Student: What is the target, and where does the binder sit?

Tutor: It is a protein from the stability (Stb) locus of the IncFII plasmid NR1 of Enterobacterales, possibly a single domain. The site is mostly helical, with nonpolar patches among charged residues.

Student: Here is the target: MNYDEITKITAERISDYMTEAVNTDSIAVAEMFHNATWGVRTLWFELVTKIDIDIDIHKKNRYASYDLRRKIEMQHEEFQKMTEREQVPLLKSPE

And the starting 74-residue minibinder: MKKTLEQLIDEIESAFDEHDRAIREGRPARWPGLIQRALDIALEAAEQGVDALDQALRAFTPDLKRAKRLEEAR

Modelled complex:
């Protein structure tokens, strides 16, 4: 299982589904695709944390595990920003 | 018993078929649960490799767009 490939697939799905969410004129459809981006992000997080645990168990290399955890944390923050409800016109709260 | 990738993709499609049936019968369609179910199946597919994950998500996308059209028609 490869972190870079899983992350690339995830980013492509998030981008595609966010495009659907922002371009619809239906609140229900916007919610549906926005919820899908959140779901794909969660799936990514579960997959990459399994990789991190596997590295920790097998190699006992503190620096390799620390590097991956930092990558996961930074990427998770980026995905959280990409999937913010406020970026979907029909779902953002009015002031 | 381990499921094949084909079986997992069939499960995704079957879940969306049940959603379609609910809309046609006038019952409430619970699309957040459907999305979670389909992504849980994709998670199971990912245990077979990255190509399997990619194929499961590629099957999920057209089914999600079909669900969109049914919601718009209600």
């Amino acid at each position: 299982m490869n972190y870079d490939e899983i992350t690339k697939i995830t980013a492509e799905r998030i981008s595609d589904y966010m495009t659907e969410a922002v371009n619809t004129d239906s609140i229900a459809v916007a919610e549906m695709f926005h919820n899908a981006t959140w779901g794909v992000r969660t799936l990514w997080f579960e997959l990459v944390t399994k990789i991190d645990i596997d590295i920790d168990i097998h190699k006992k290399n503190r620096y390799a595990s620390y590097d991956l955890r930092r990558k996961i944390e930074m990427q998770h923050e980026e995905f959280q920003k990409m999937t913010e409800r406020e970026q979907v016109p029909l779902l953002k709260s009015p002031e | 018993m381990k499921k094949t990738l084909e079986q997992l993709i069939d499960e995704i499609e079957s879940a969306f078929d049940e959603h379609d049936r609910a809309i046609r019968e006038g019952r409430p369609a619970r699309w957040p649960g459907l999305i979670q179910r389909a992504l849980d199946i994709a998670l199971e597919a990912a245990e077979q490799g990255v190509d399997a994950l990619d194929q499961a998500l590629r099957a999920f996308t057209p089914d999600l767009k079909r669900a969109k059209r049914l919601e718009e028609a209600r």

How do they meet?

Tutor: All structures and outcomes here are computed predictions, with nothing measured in a lab. Binder helix 2 lays nonpolar side chains along the target from Met32 to Leu47. Helix 3 covers target Ile9, Tyr17 and Phe33, and its lysines pair with target Glu20. Each variant is compared with the reference, the best design so far.

Student: What does F16L do?

Tutor: It is predicted to bind more weakly. Binder Phe16, in helix 1, has no lasting target contact, yet with leucine the binder cannot be placed reliably. The ring may support the binder's own fold.

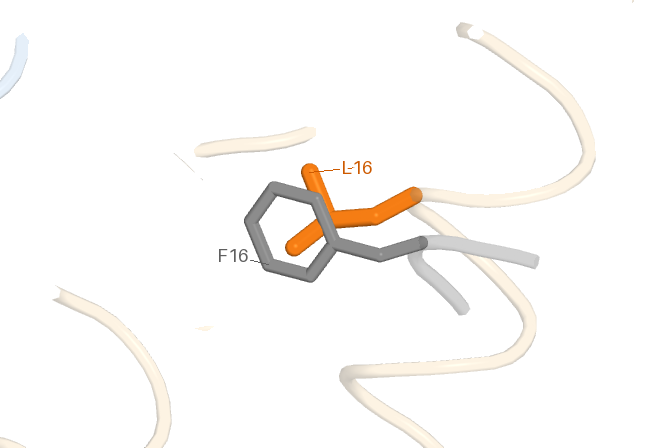
F16L, with the old side chain gray and the new orange; target residues, blue in close-ups, are too distant to appear. Throughout, dashed lines are the polar contacts of just the one model drawn; the discussion ignores those that don't recur across predictions.

Student: And L39Q+A67V?

Tutor: Computed binding goes down. Binder Leu39 lies against target Gly39 and Val40, while glutamine keeps only Gly39. Binder Val67 meets target Met32, which alanine only grazes. A polar amide may suit that nonpolar patch poorly, but neither mutation is isolated.

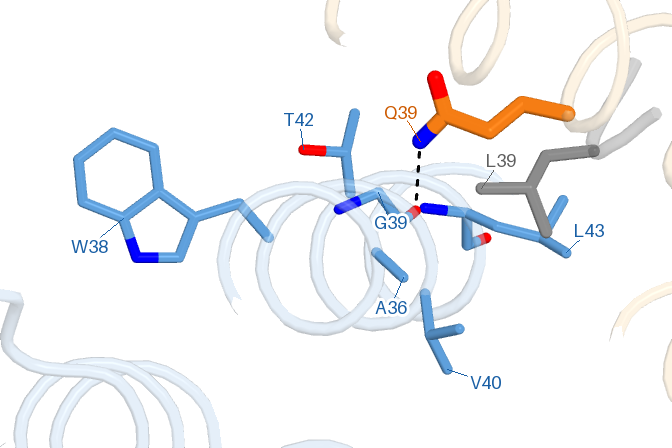
L39Q among target Ala36, Gly39, Val40 and Leu43.

Student: What about E71D?

Tutor: It is predicted to be harmless, without benefit. Binder Glu71, in helix 3, has no regular partner, whereas aspartate hydrogen-bonds to target Ser26 and touches Val29. Meanwhile, binder Trp31 loses target Glu31 and Asn35. The start remains the reference.

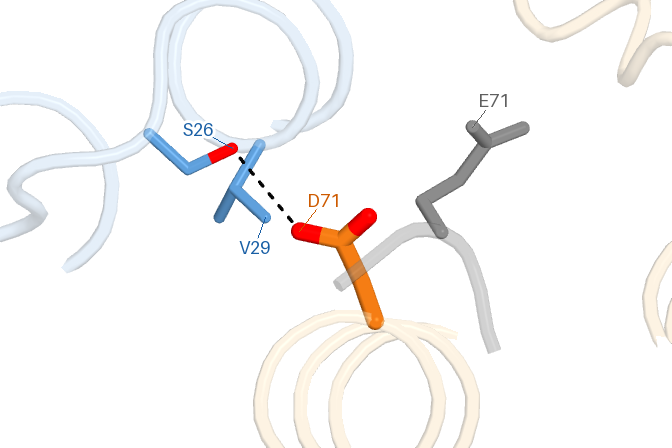
E71D beside target Ser26 and Val29.

Student: How does A67M fare?

Tutor: This variant is expected to be a stronger binder and becomes the reference. Methionine reaches from helix 3 to rest on target Met32. Its long, flexible side chain probably fills space that alanine leaves empty, outweighing contacts lost by binder Trp31 and Lys65.

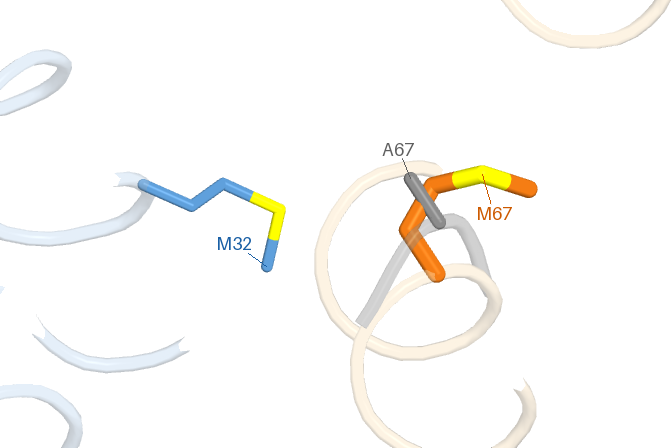
A67M beside target Met32.

Student: Then M67R?

Tutor: The calculation disfavors it, so Met67 stays. Arginine also reaches target Met32, which suggests that length is not enough and a charged group is a poorer match for this nonpolar neighbor.

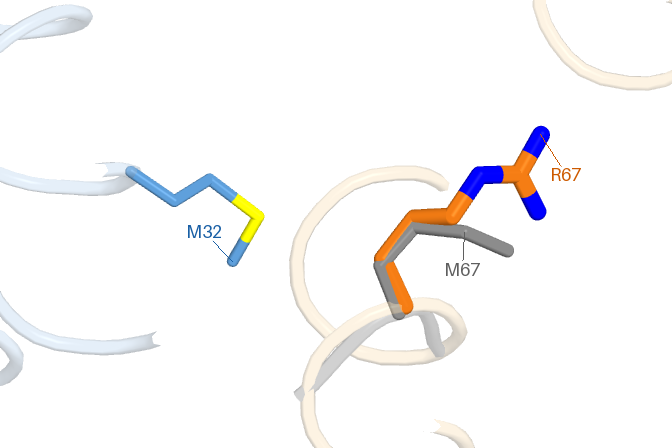
M67R beside target Met32.

Student: What happens with A42V?

Tutor: Computed binding goes up sharply, and Val42 is carried forward. In helix 2, alanine only brushes target Leu43, while valine sits against it, plausibly closing a hydrophobic gap with its extra methyl groups. Elsewhere, binder Trp31 regains its contacts and Glu47 forms a salt bridge with target Lys50, though binder Ile35 and Leu64 lose some packing.

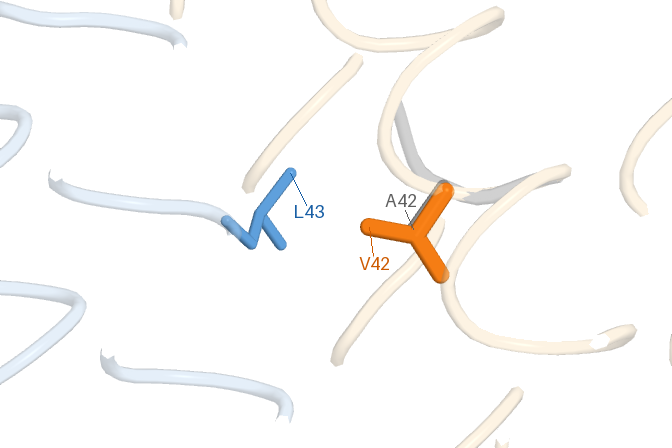
A42V next to target Leu43.

Student: And A46I+E71F?

Tutor: That variant is predicted to bind far more weakly. Binder Ile46 meets target Leu47, as alanine does. Binder Glu71 by now lies against target Ala28, Val29 and Met32, and phenylalanine retains only Ala28. Binder Leu43 and Val50 lose contacts while the start of helix 2 gains some. Added bulk may shift the binder, but either mutation could be responsible.

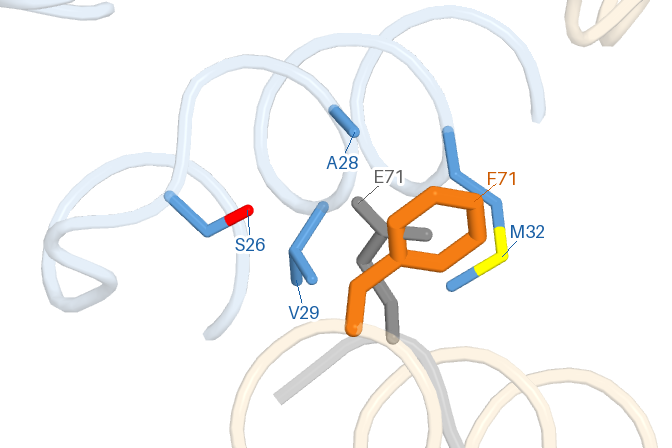
E71F with target Ser26, Ala28, Val29 and Met32.

Student: What does E47F do?

Tutor: Computed binding is about level, and the reference stays. Binder Glu47's salt bridge to target Lys50 gives way to a ring lying on target Leu47 and Lys50, apparently an even trade.

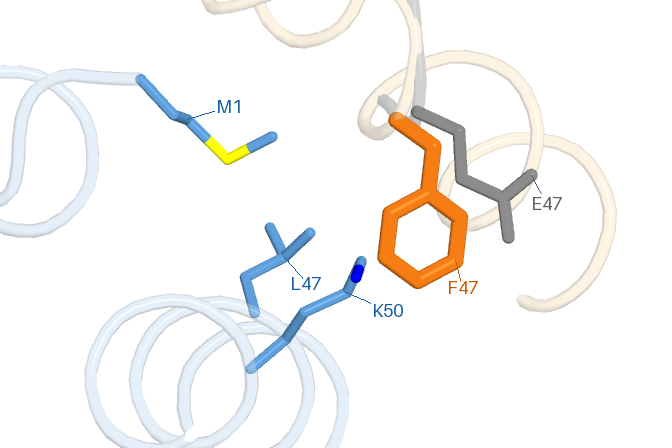
E47F near target Met1, Leu47 and Lys50.

Student: How about W31M+V50M?

Tutor: The pair is predicted to be harmless, but is not kept. Binder Trp31 spans target Glu31, Met32 and Asn35, while methionine holds only Met32. At binder position 50, methionine touches target Met1, Glu5 and Ile6, just as valine does. The large ring seems dispensable in this combination.

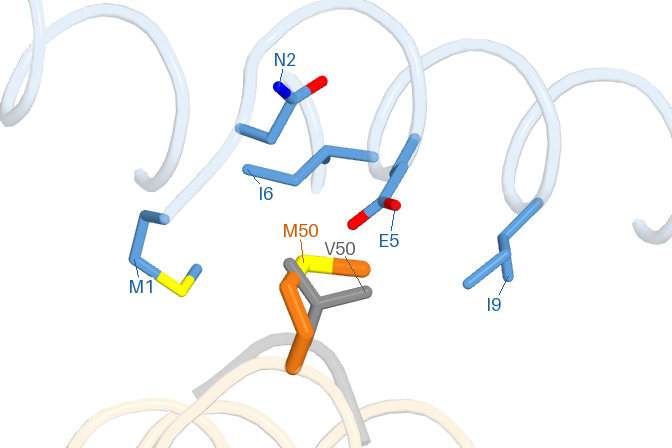
V50M near target Met1, Glu5, Ile6 and Ile9.

Student: And D54V?

Tutor: A weaker binder is expected. Both side chains reach from helix 3 to target Ile9, and binder Leu43 and Glu71 lose some packing while Ile35 gains some. The contacts give no clear explanation, though aspartate's charge may suit nearby target Arg13.

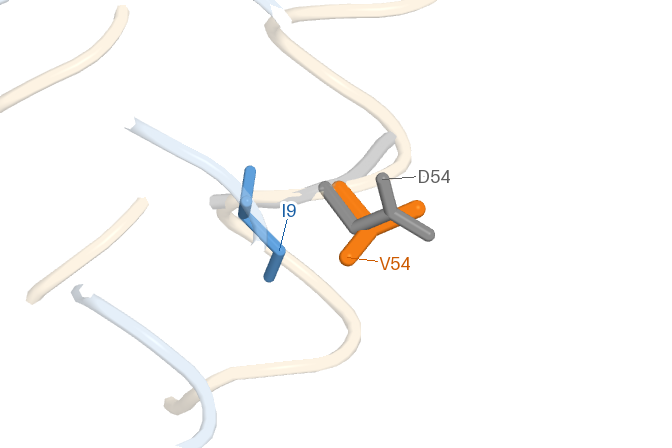
D54V against target Ile9.

Student: What about P62R+E71D?

Tutor: Together they are predicted to be helpful, and both enter the reference. Binder Asp71 hydrogen-bonds to target Ser26 and keeps Val29, giving up Ala28 and Met32. Binder Trp31 gains a hydrogen bond to the backbone of target Ala28. Binder position 62 has no persistent target contact either way, but replacing proline may steady helix 3. Since E71D alone is neutral in the starting design, the gain could come from Arg62 or the changed context.

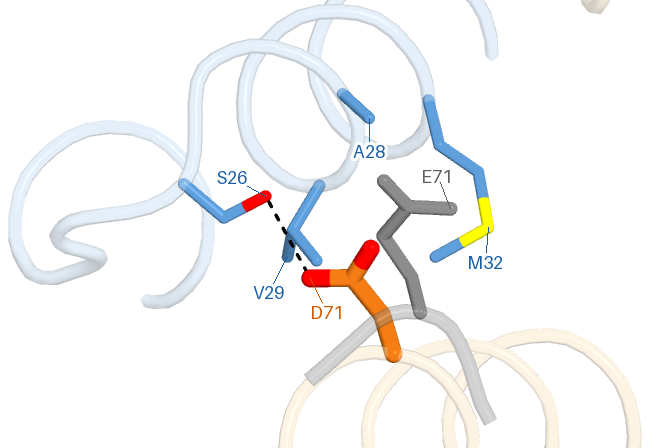
E71D with target Ser26, Ala28, Val29 and Met32.

Student: How does K68Y fare?

Tutor: It is disfavored by the calculation. Tyrosine preserves binder Lys68's packing against target Val29 and Phe33 but loses the salt bridge to Glu20, so the positive charge probably matters.

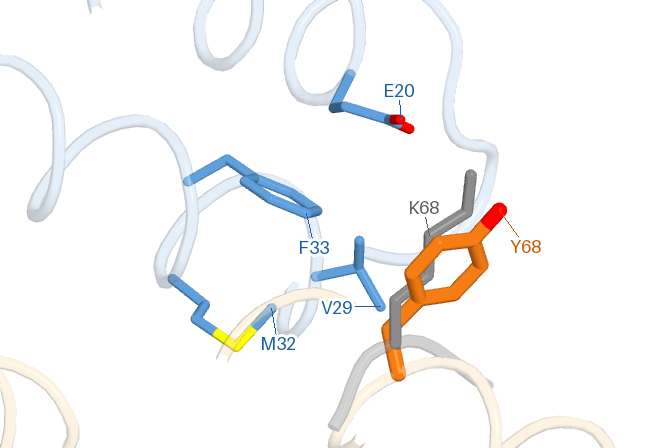
K68Y among target Glu20, Val29, Met32 and Phe33.

Student: And I23A+D71E?

Tutor: Predicted binding hardly moves, so neither is adopted. Binder position 23, in helix 1, stays off the interface. Binder Glu71 exchanges the hydrogen bond to target Ser26 for contact with Ala28, keeping Val29, which suggests that this bond is not essential.

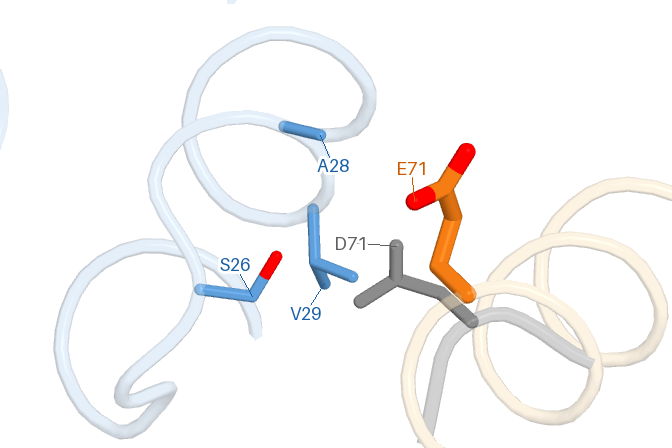
D71E beside target Ser26, Ala28 and Val29.

Student: What does G49D+V50I do?

Tutor: The calculation has no real preference, and the reference stands. Binder Asp49, in a loop, just skims target Met1, where glycine has no regular contact. Binder Val50 now touches only target Glu5, and isoleucine adds Met1, Ile6 and Ile9, but binder Leu53 loses target Ile6.

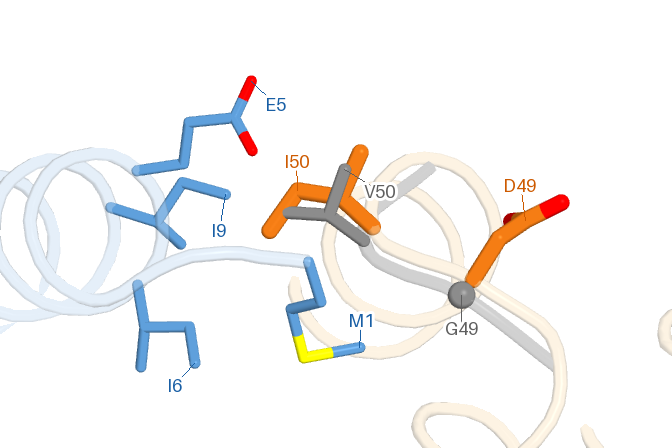
G49D+V50I near target Met1, Glu5, Ile6 and Ile9.

Student: What about R58H+K65R?

Tutor: They are predicted to be harmless, with no gain to carry forward. Histidine removes binder Arg58's close approach to the similarly charged target Arg13. Binder Arg65 keeps lysine's salt bridges to target Asp16 and Glu20 but loses Phe33. These effects may be small or may cancel.

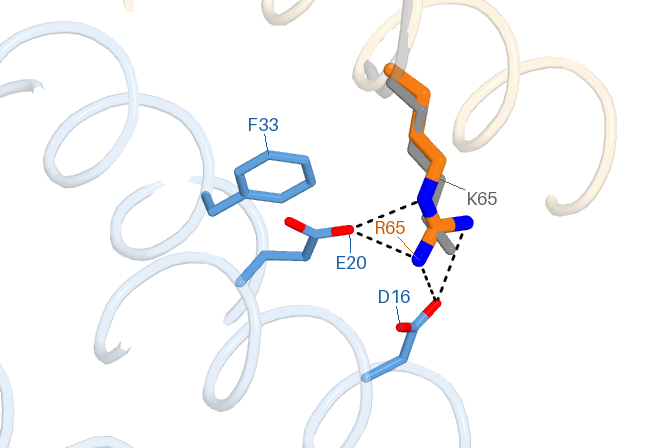
K65R with target Asp16, Glu20 and Phe33.

Student: And L43F?

Tutor: It is expected to bind about as well, so leucine stays. Binder Leu43 lies on target Leu43 and Leu47, and phenylalanine adds Glu46. There appears to be room for a ring but little reward.

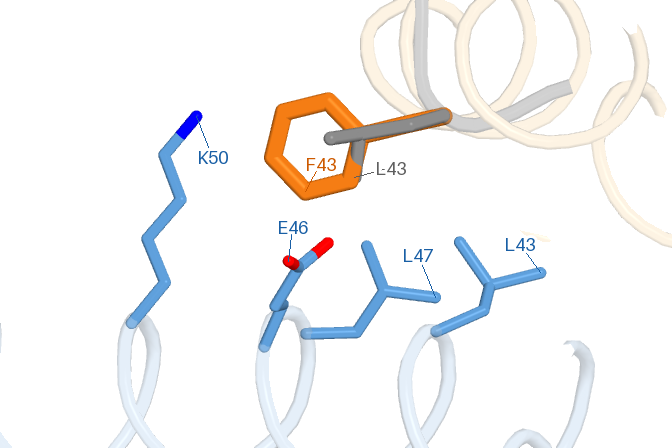
L43F facing target Leu43, Glu46, Leu47 and Lys50.

Student: How does G49D+V50P fare?

Tutor: Computed binding is essentially unchanged, as is the reference. Binder position 49 remains without a firm partner, and proline moves position 50's contact from target Glu5 to Met1. Proline is probably tolerated because it sits at the start of helix 3.

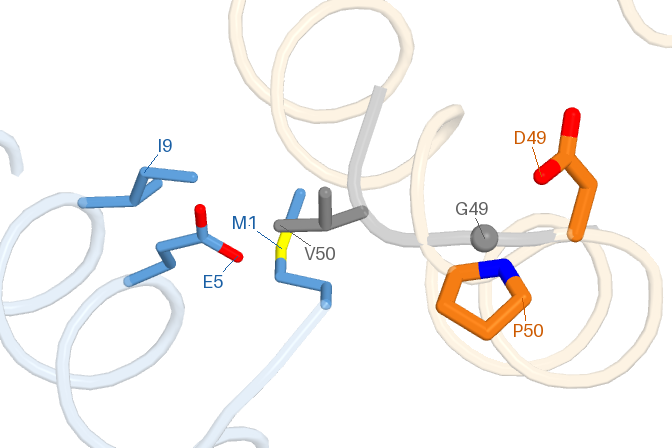
G49D+V50P near target Met1, Glu5 and Ile9.

Student: And V50I alone?

Tutor: It is neither favored nor disfavored by the calculation. Isoleucine again extends beyond target Glu5 to Met1, Ile6 and Ile9, while binder Leu53 loses target Ile6. It may partly replace a neighbor's packing, and valine stays.

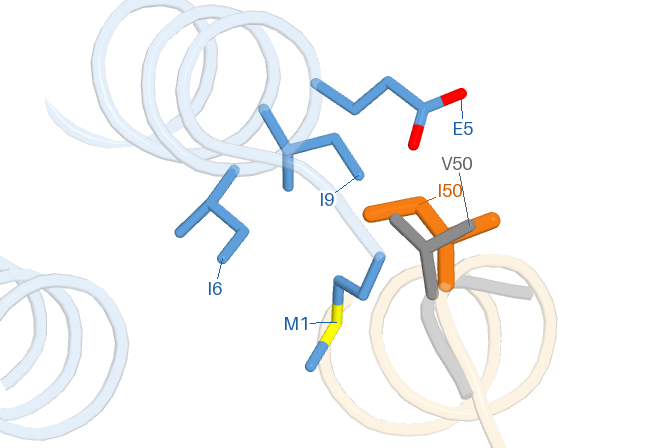
V50I beside target Met1, Glu5, Ile6 and Ile9.

Student: Which design is best overall?

Tutor: The one with A42V+P62R+A67M+E71D, predicted to bind far more tightly than the start, with a confidently modelled interface. Its sequence is: MKKTLEQLIDEIESAFDEHDRAIREGRPARWPGLIQRALDIVLEAAEQGVDALDQALRAFTRDLKRMKRLDEAR

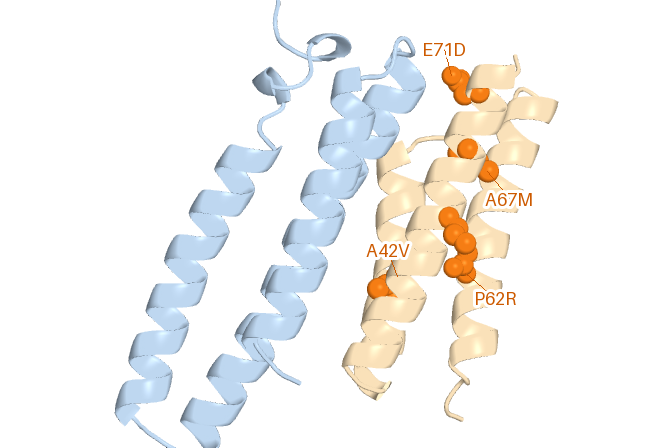
The final complex, with the target pale blue, the binder pale orange and side chains that differ from the start as orange spheres.

Student: So what does this target want from a binder?

Tutor: The predictions favor a fitted nonpolar face on helices 2 and 3. The clearest gains are binder Val42 against target Leu43 and binder Met67 against target Met32. Binder Ile35, Leu39, Phe60 and Leu64 also line that face, and Thr61 hydrogen-bonds to target Arg13 and Tyr17, though no variant isolates their contributions.

Around that core, they favor complementary charges: binder Lys68 by target Glu20, lysine or arginine at binder position 65 by target Asp16 and Glu20, and binder Asp54, which ends up paired with target Arg13. In the binder, Arg62 with Asp71 is also favored, while extra bulk at positions 43, 47 and 50 brings little.

They argue against leucine at binder position 16, valine at 54, arginine at 67 and tyrosine at 68, against L39Q+A67V, and most strongly against the bulky pair A46I+E71F.